The target is subunit C of the 2-oxoacid:acceptor oxidoreductase from Desulfofervidus auxilii: MKTKTIIAGFGGQGVLFLGDLIAYCAMKEGKYVTWVPSYGPESRGGTCNCQVIYADTPIGSPAIVHPDILIVFNVPSLYKFLPRLKNKGILFYDSFLIKEPSLRKDIKVIEVPAFQLSKMGNMVMMGAFIAVTKQIKLRTVYETLEEKLTGAKAKFIPINKEAIEQGIKYVEQKKEV

The starting design is a minibinder of 63 residues: MVKVVYTTKNIQILKFGDRYVYRLYSKGGVLIFMQSAPTYEEALKKAKEKKKVVLKNYKDFKF

Predicted starting complex, target first:
Amino acid sequence: MKTKTIIAGFGGQGVLFLGDLIAYCAMKEGKYVTWVPSYGPESRGGTCNCQVIYADTPIGSPAIVHPDILIVFNVPSLYKFLPRLKNKGILFYDSFLIKEPSLRKDIKVIEVPAFQLSKMGNMVMMGAFIAVTKQIKLRTVYETLEEKLTGAKAKFIPINKEAIEQGIKYVEQKKEV
Amino acid sequence: MVKVVYTTKNIQILKFGDRYVYRLYSKGGVLIFMQSAPTYEEALKKAKEKKKVVLKNYKDFKF
């Protein structure tokens, strides 16, 4: 198993934290991992992205040409990365922040109003990600949050856990329709 | 259990089971890079090599 994910949005939307959380969780579950943020000049719009790979076997290159999964929180990132998403790949996008996008018909689309559901919309998207992929255990995510959010930041653990559960519930309820 | 087995200002090496992961940090403590390695020695070697590449391209440090 090998999963290649690109996550992109504006600065301040927790894009890099989401990717770090995914990679760290995958590591704790015994996967080989890479995590690479954008190093190049940022656009004047304040966009950012990261590339996350986890696999059962060693990873040769951290670079992603055709991701299996794309997670986006803004329009510029959607249209920048959508052409690179593999055939039958999975797109997660924030349907509160991105209205009526023009999408490819050869992909699976998971629309989640993540930042409408919680101030921690990146964690709502984490919940959607684990519910759809079933590749990372919820228990591992909660343990990792407790390891990463320490001291003064520990007060944010409950709101992050709540947001993750909202994302899980949203996806599970929507698949019945 | 994740154990920290090496720490400098810019490099952290984690051990989990029989696996190692290095994490490279900017001067401000921002995570720049994370990658698995099969041994402690390879993790440290790759971390130092990556740090040199990042420092050589100093504009990449502005993250």

The binder's fourth strand pairs with the target strand carrying Val33 and Trp35, while side chains from its sheet lie against the target's helical residues Asp20, Ala23, Tyr24, Met27 and Lys28. All structures, and all verdicts on binding, come from computation rather than experiment. Each round mutates the reference, meaning the best design so far.

Round 1 changes arginine 19 to tryptophan in the binder's third strand. The arginine hydrogen-bonds to the backbone of target Gly30 and rests on Tyr32. The variant is a poorer predicted binder, with no reliable placement on the target. A rigid indole probably cannot reproduce that long polar reach.

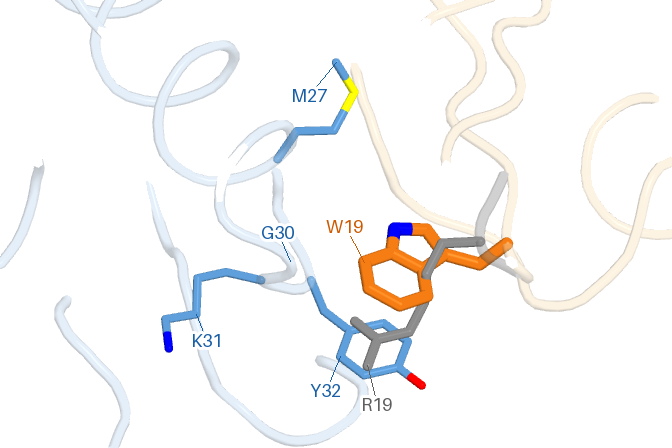
Arginine 19 to tryptophan, with the old side chain gray, the new one orange, and target Gly30, Tyr32 and their neighbors blue. Each close-up shows one of several predicted models, with close polar atoms joined by dashes; the text goes by what most predictions agree on, which may be fewer bonds.

Round 2 takes valine 2 to methionine, in a loop touching target Tyr24, Met27 and Lys28. This is a poorer predicted binder. Its pose is uncertain, but the longer side chain may lack room.

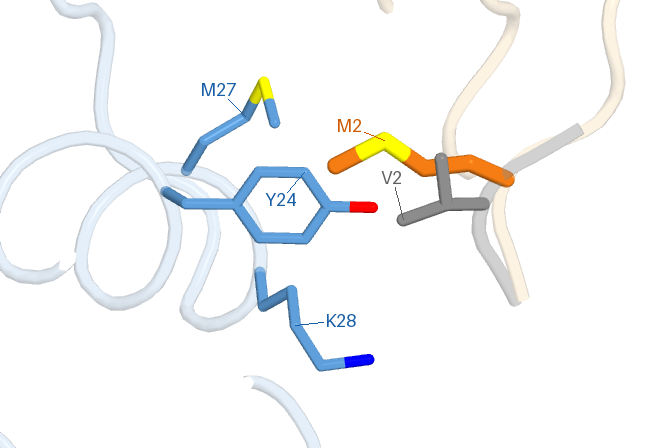
Valine 2 to methionine, beside target Tyr24, Met27 and Lys28.

Round 3 combines arginine 23 to phenylalanine with aspartate 60 to glycine. From the third strand, the arginine forms a salt bridge with target Asp20, lies on Tyr24 and approaches the like-charged Lys148; the loop aspartate grazes target Tyr39. The pair makes a poorer predicted binder that does not dock convincingly. Losing the salt bridge is a plausible cause, though neither mutation is isolated.

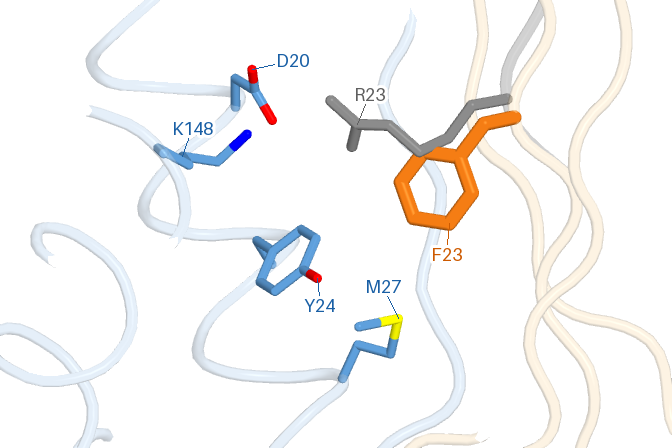
Arginine 23 to phenylalanine, with target Asp20, Tyr24 and Lys148.

Round 4 alters the fourth strand, isoleucine 32 to tryptophan and methionine 34 to tryptophan. The isoleucine touches target Tyr39, while the methionine nestles among target Ala23, Tyr24 and Met27 and pairs its backbone with Trp35. The result is a poorer predicted binder of uncertain orientation. Either indole could crowd the paired strands.

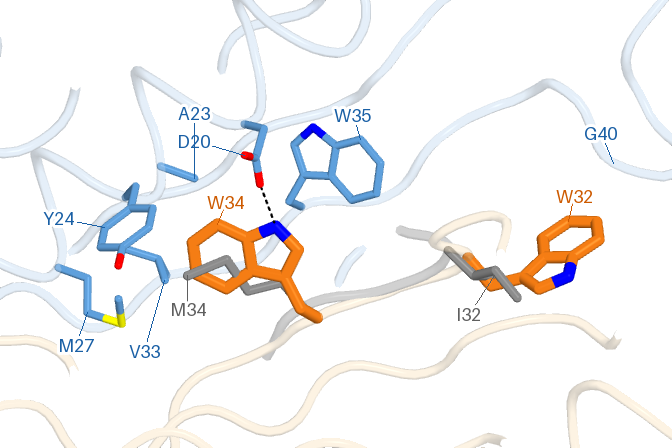
Isoleucine 32 and methionine 34 to tryptophan, near target Ala23, Tyr24, Met27 and Trp35.

In round 5 the sole mutation is methionine 34 to histidine, at that same hydrophobic patch. It gives a far poorer predicted binder, with no trustworthy pose. A polar ring is presumably a bad substitute for a flexible, nonpolar chain here.

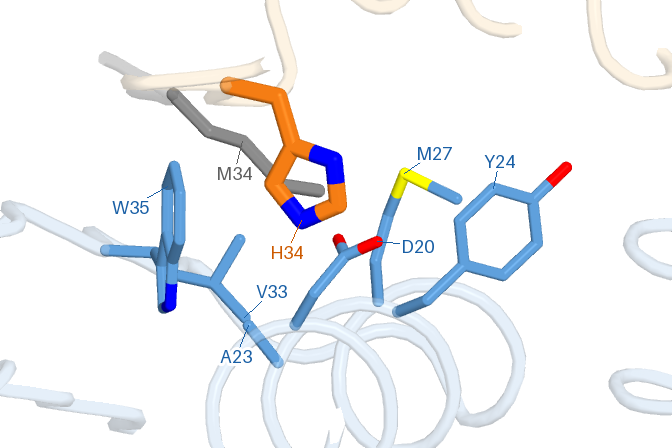
Methionine 34 to histidine, facing target Ala23, Tyr24 and Met27.

Round 6 changes leucine 14 to arginine, where the second strand covers target Tyr24 and Met27. The design is a poorer predicted binder, and its contacts cannot be assigned. Partly burying a charge is the likely cost.

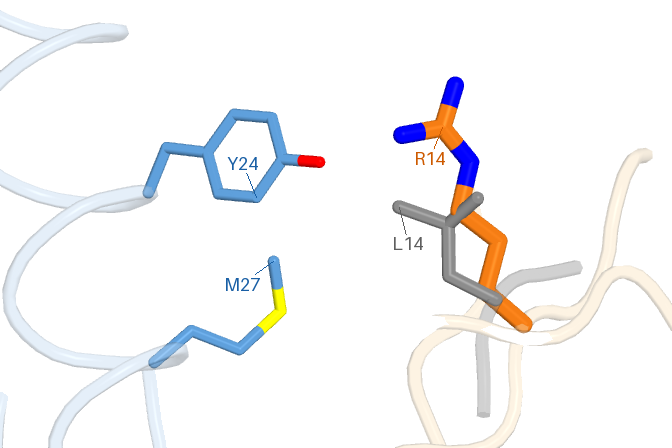
Leucine 14 to arginine, beside target Tyr24 and Met27.

Round 7 shortens glutamine 35 to asparagine, at a fourth-strand position resting on target Thr34. A poorer predicted binder results, without a settled pose. The amide survives, so reach or asparagine's lower strand propensity may matter.

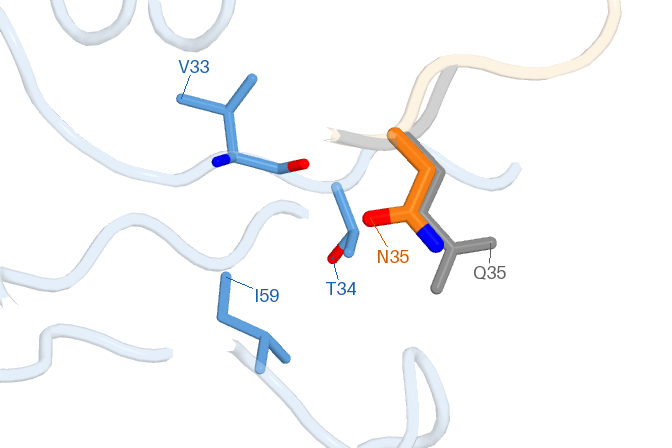
Glutamine 35 to asparagine, with target Val33, Thr34 and Ile59.

Round 8 takes the adjacent serine 36 to tyrosine. The serine touches target Tyr32 and hydrogen-bonds to the Val33 backbone through both its main chain and its hydroxyl. This is a poorer predicted binder. The geometry is unresolved, but tyrosine probably holds its hydroxyl too far out to keep that bond.

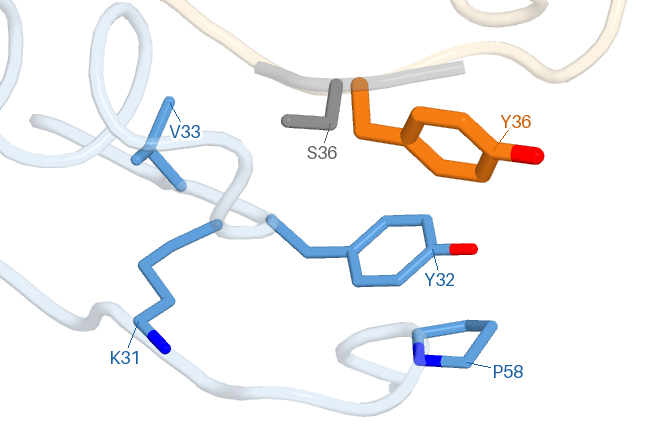
Serine 36 to tyrosine, near target Tyr32, Val33 and Pro58.

Round 9 revisits the contact with target Thr34, changing glutamine 35 to leucine. It is a poorer predicted binder and cannot be placed reliably. Taken with asparagine, this suggests that both length and polarity count.

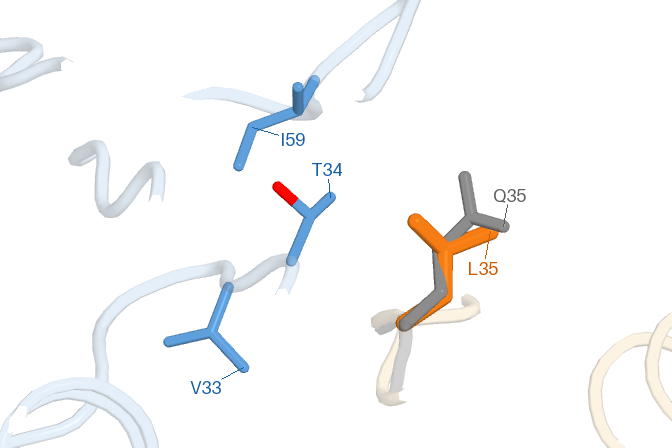
Glutamine 35 to leucine, with target Val33, Thr34 and Ile59.

Round 10 changes phenylalanine 63 to aspartate at the binder's C-terminus, where the ring lies on target Tyr39 and Gly40. Predicted binding is about the same, and the reference stays. The aspartate finds no lasting partner, and binder Val2 loses target Tyr24, so these contacts seem dispensable.

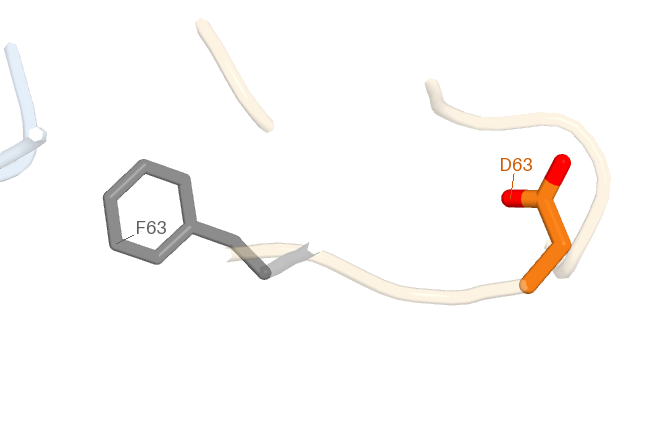
Phenylalanine 63 to aspartate, with the old binder laid onto the new pose.

Round 11 joins arginine 19 to glutamate, glutamine 35 to asparagine and phenylalanine 63 to leucine. On the target, the arginine meets Gly30 and Tyr32, the glutamine Thr34, and the phenylalanine Tyr39 and Gly40. The combination is a far poorer predicted binder with no dependable pose. The drop exceeds that for asparagine alone, perhaps because glutamate's side chain cannot donate a hydrogen bond to the target backbone.

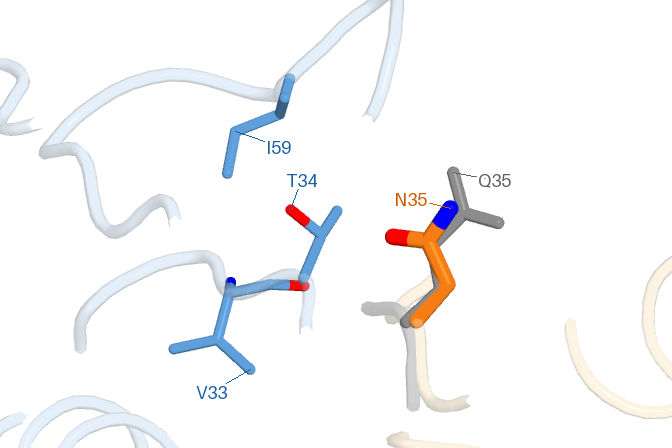
Glutamine 35 to asparagine near target Thr34, with the variant laid onto the earlier design's pose.

Round 12 takes isoleucine 32 to glycine, removing the side chain that meets target Tyr39. The variant is a poorer predicted binder, and its docking is unclear. Glycine may loosen the pairing strand as well as giving up the contact.

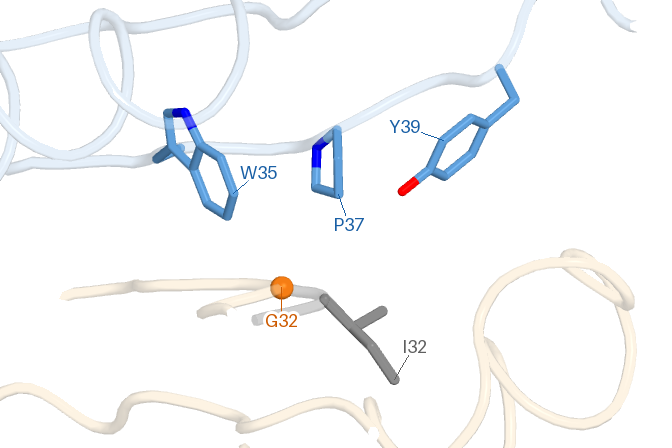
Isoleucine 32 to glycine, beside target Trp35, Pro37 and Tyr39.

Round 13 changes phenylalanine 16 to asparagine, where the second strand leans on target Lys28. This is a far better predicted binder and becomes the reference. The asparagine hydrogen-bonds to the backbone of target Met27 and Lys28, probably capping exposed carbonyls at the end of the helix. That apparently outweighs some lost packing: binder Val2 and Met34 leave target Tyr24, and binder Leu14 leaves target Met27.

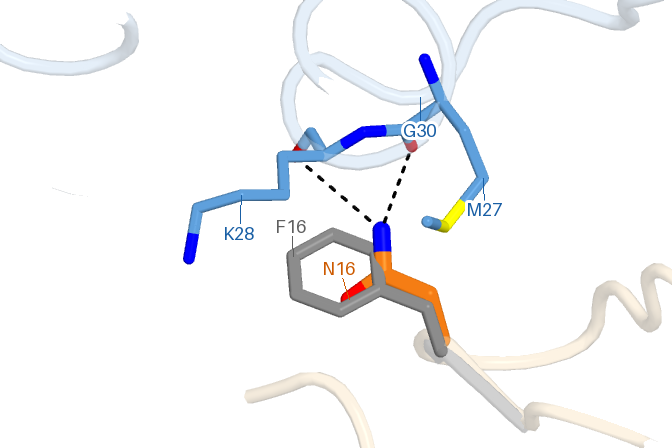
Phenylalanine 16 to asparagine, with target Met27, Lys28 and Gly30.

Round 14 brings arginine 23 to asparagine, valine 30 to glutamate and phenylalanine 63 to methionine. The arginine engages target Asp20 and Tyr24; the phenylalanine rests on target Tyr39, which the fourth-strand valine only brushes. Together the mutations make a poorer predicted binder. None of the new residues holds a steady contact, and binder Met34 loses target Met27, although binder Phe61 settles on target Tyr39 and Ser43. The missing salt bridge is again a suspect.

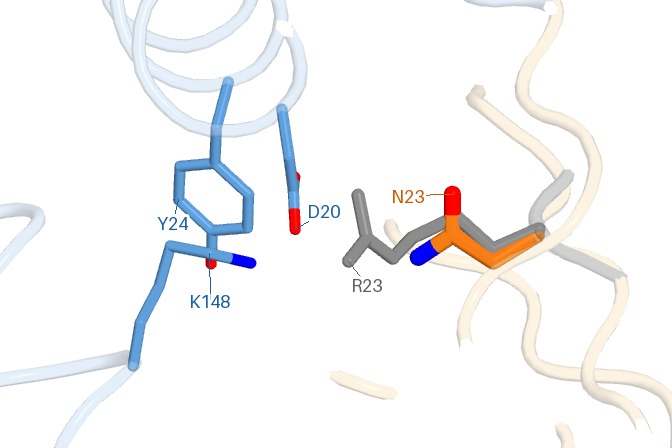
Arginine 23 to asparagine, with target Asp20, Tyr24 and Lys148.

Round 15 repeats isoleucine 32 to glycine in the current reference, where the isoleucine skims target Trp35, Pro37 and Tyr39. Here it gives a far poorer predicted binder. Glycine still grazes the first two, while binder Leu14 regains target Met27 and binder Met34 regains target Tyr24. These contacts do not explain the loss; a floppier strand might.

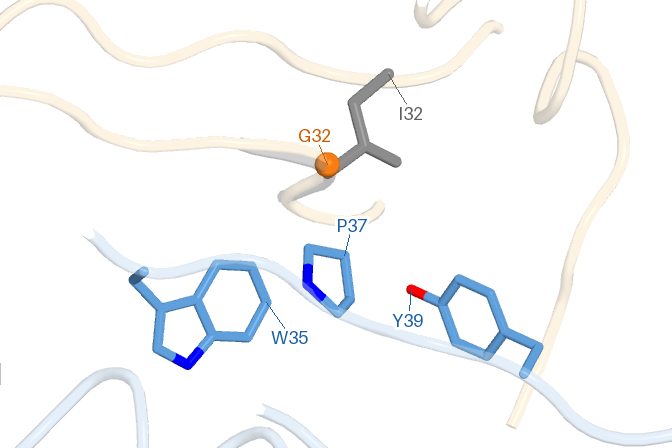
Isoleucine 32 to glycine, near target Trp35, Pro37 and Tyr39.

Round 16 pairs arginine 19 to lysine with valine 54 to tyrosine. The arginine contacts target Gly30 and Tyr32, whereas the valine, in the binder's helix, has no steady target partner. The result is a better predicted binder, and both mutations are carried forward. Lysine keeps arginine's contacts and also lies against target Gly30, the tyrosine stays off the interface, and binder Met34 returns to target Tyr24. A slimmer donor may fit better, but the tyrosine could be helping through the fold.

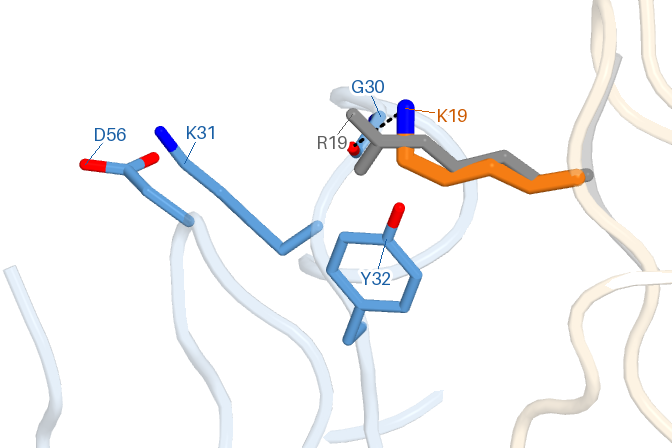
Arginine 19 to lysine, beside target Gly30, Lys31 and Tyr32.

Round 17 combines arginine 23 to tryptophan, isoleucine 32 to tryptophan and serine 36 to leucine. On the target, the arginine holds Asp20 and Tyr24, the isoleucine Tyr39, and the serine Tyr32 and Val33. This is a far poorer predicted binder, and no credible complex emerges. Added bulk and the loss of the salt bridge and hydroxyl could all contribute.

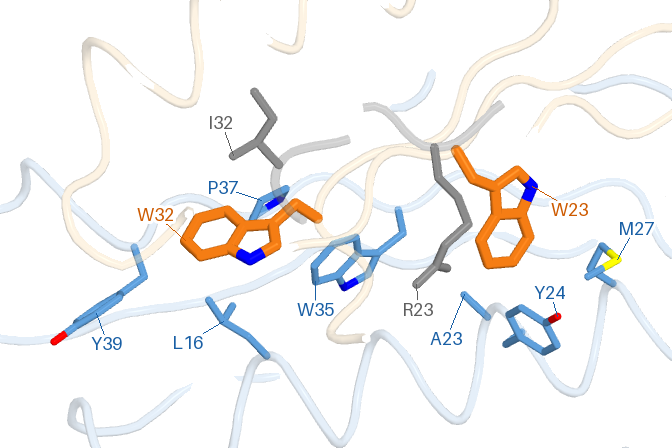
Arginine 23 and isoleucine 32 to tryptophan, near target Tyr24, Trp35 and Tyr39.

Round 18 changes threonine 7 to lysine, phenylalanine 33 to arginine and phenylalanine 61 to tyrosine, in the first strand, fourth strand and tail respectively. Of these, only binder Phe33 has steady contacts, with target Val36 and Pro62. A better predicted binder results and becomes the reference. The arginine keeps target Val36 but not Pro62, the tyrosine rests on target Tyr39, and the lysine has no lasting target contact. The added aromatic packing may help, though credit cannot be divided among the three.

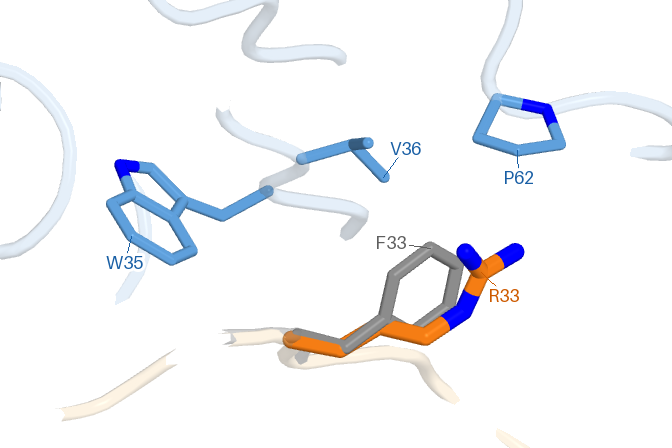
Phenylalanine 33 to arginine, with target Trp35, Val36 and Pro62.

Round 19 takes methionine 34 to tyrosine; the methionine now sits among target Ala23, Tyr24, Met27 and Val33. The variant is a far poorer predicted binder. Tyrosine keeps the backbone pairing, hydrogen-bonds to target Asp20 and touches Ala23, Val33 and Trp35, but abandons Tyr24 and Met27. Binder Gln35 gains target Thr34, while binder Leu14, Val21 and Leu31 lose target Tyr24, Val33 and Asp20 respectively. As with histidine, a rigid ring seems to fit badly, and the new hydrogen bonds do not appear to compensate.

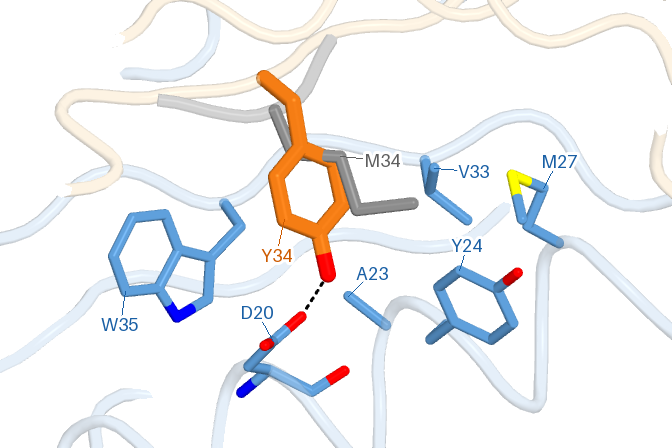
Methionine 34 to tyrosine, among target Asp20, Ala23, Tyr24, Met27 and Trp35.

The best design overall is that of round 18, a far better predicted binder than the start, with a confidently modelled interface. It carries the new residues Lys7, Asn16, Lys19, Arg33, Tyr54 and Tyr61: MVKVVYKTKNIQILKNGDKYVYRLYSKGGVLIRMQSAPTYEEALKKAKEKKKVYLKNYKDYKF

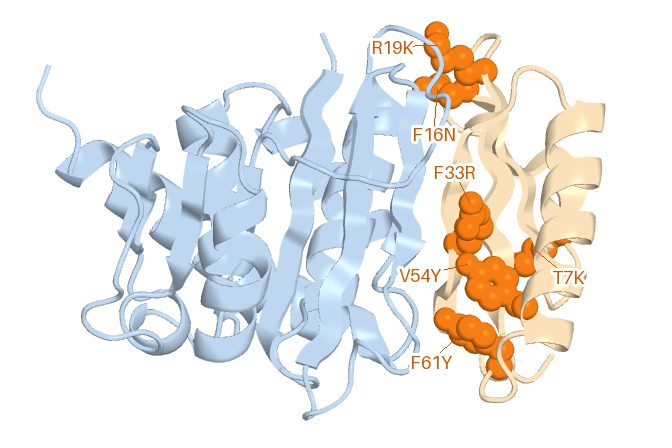
The final complex, target pale blue and binder pale orange, with side chains that differ from the start as orange spheres.

The predictions favor a binder that pairs a strand with target Val33 and Trp35. That strand does best with a flexible, nonpolar methionine at 34, a small hydroxyl at 36, isoleucine at 32 and glutamine at 35, although the latter two contact the target only inconsistently. Binder Val2 and Leu14 supply compact hydrophobic cover for the target helix. Around this core, the favored binder residues are hydrogen-bond donors: Asn16 for the backbone of target Met27 and Lys28, which is the clearest single gain, lysine or arginine at 19 for target Gly30, and probably Arg23 for target Asp20. Binder positions 33 and 63 appear more tolerant. The predictions argue against rings at 34, glycine at 32, arginine at 14, tryptophan at 19 and extra bulk at 2 or 36.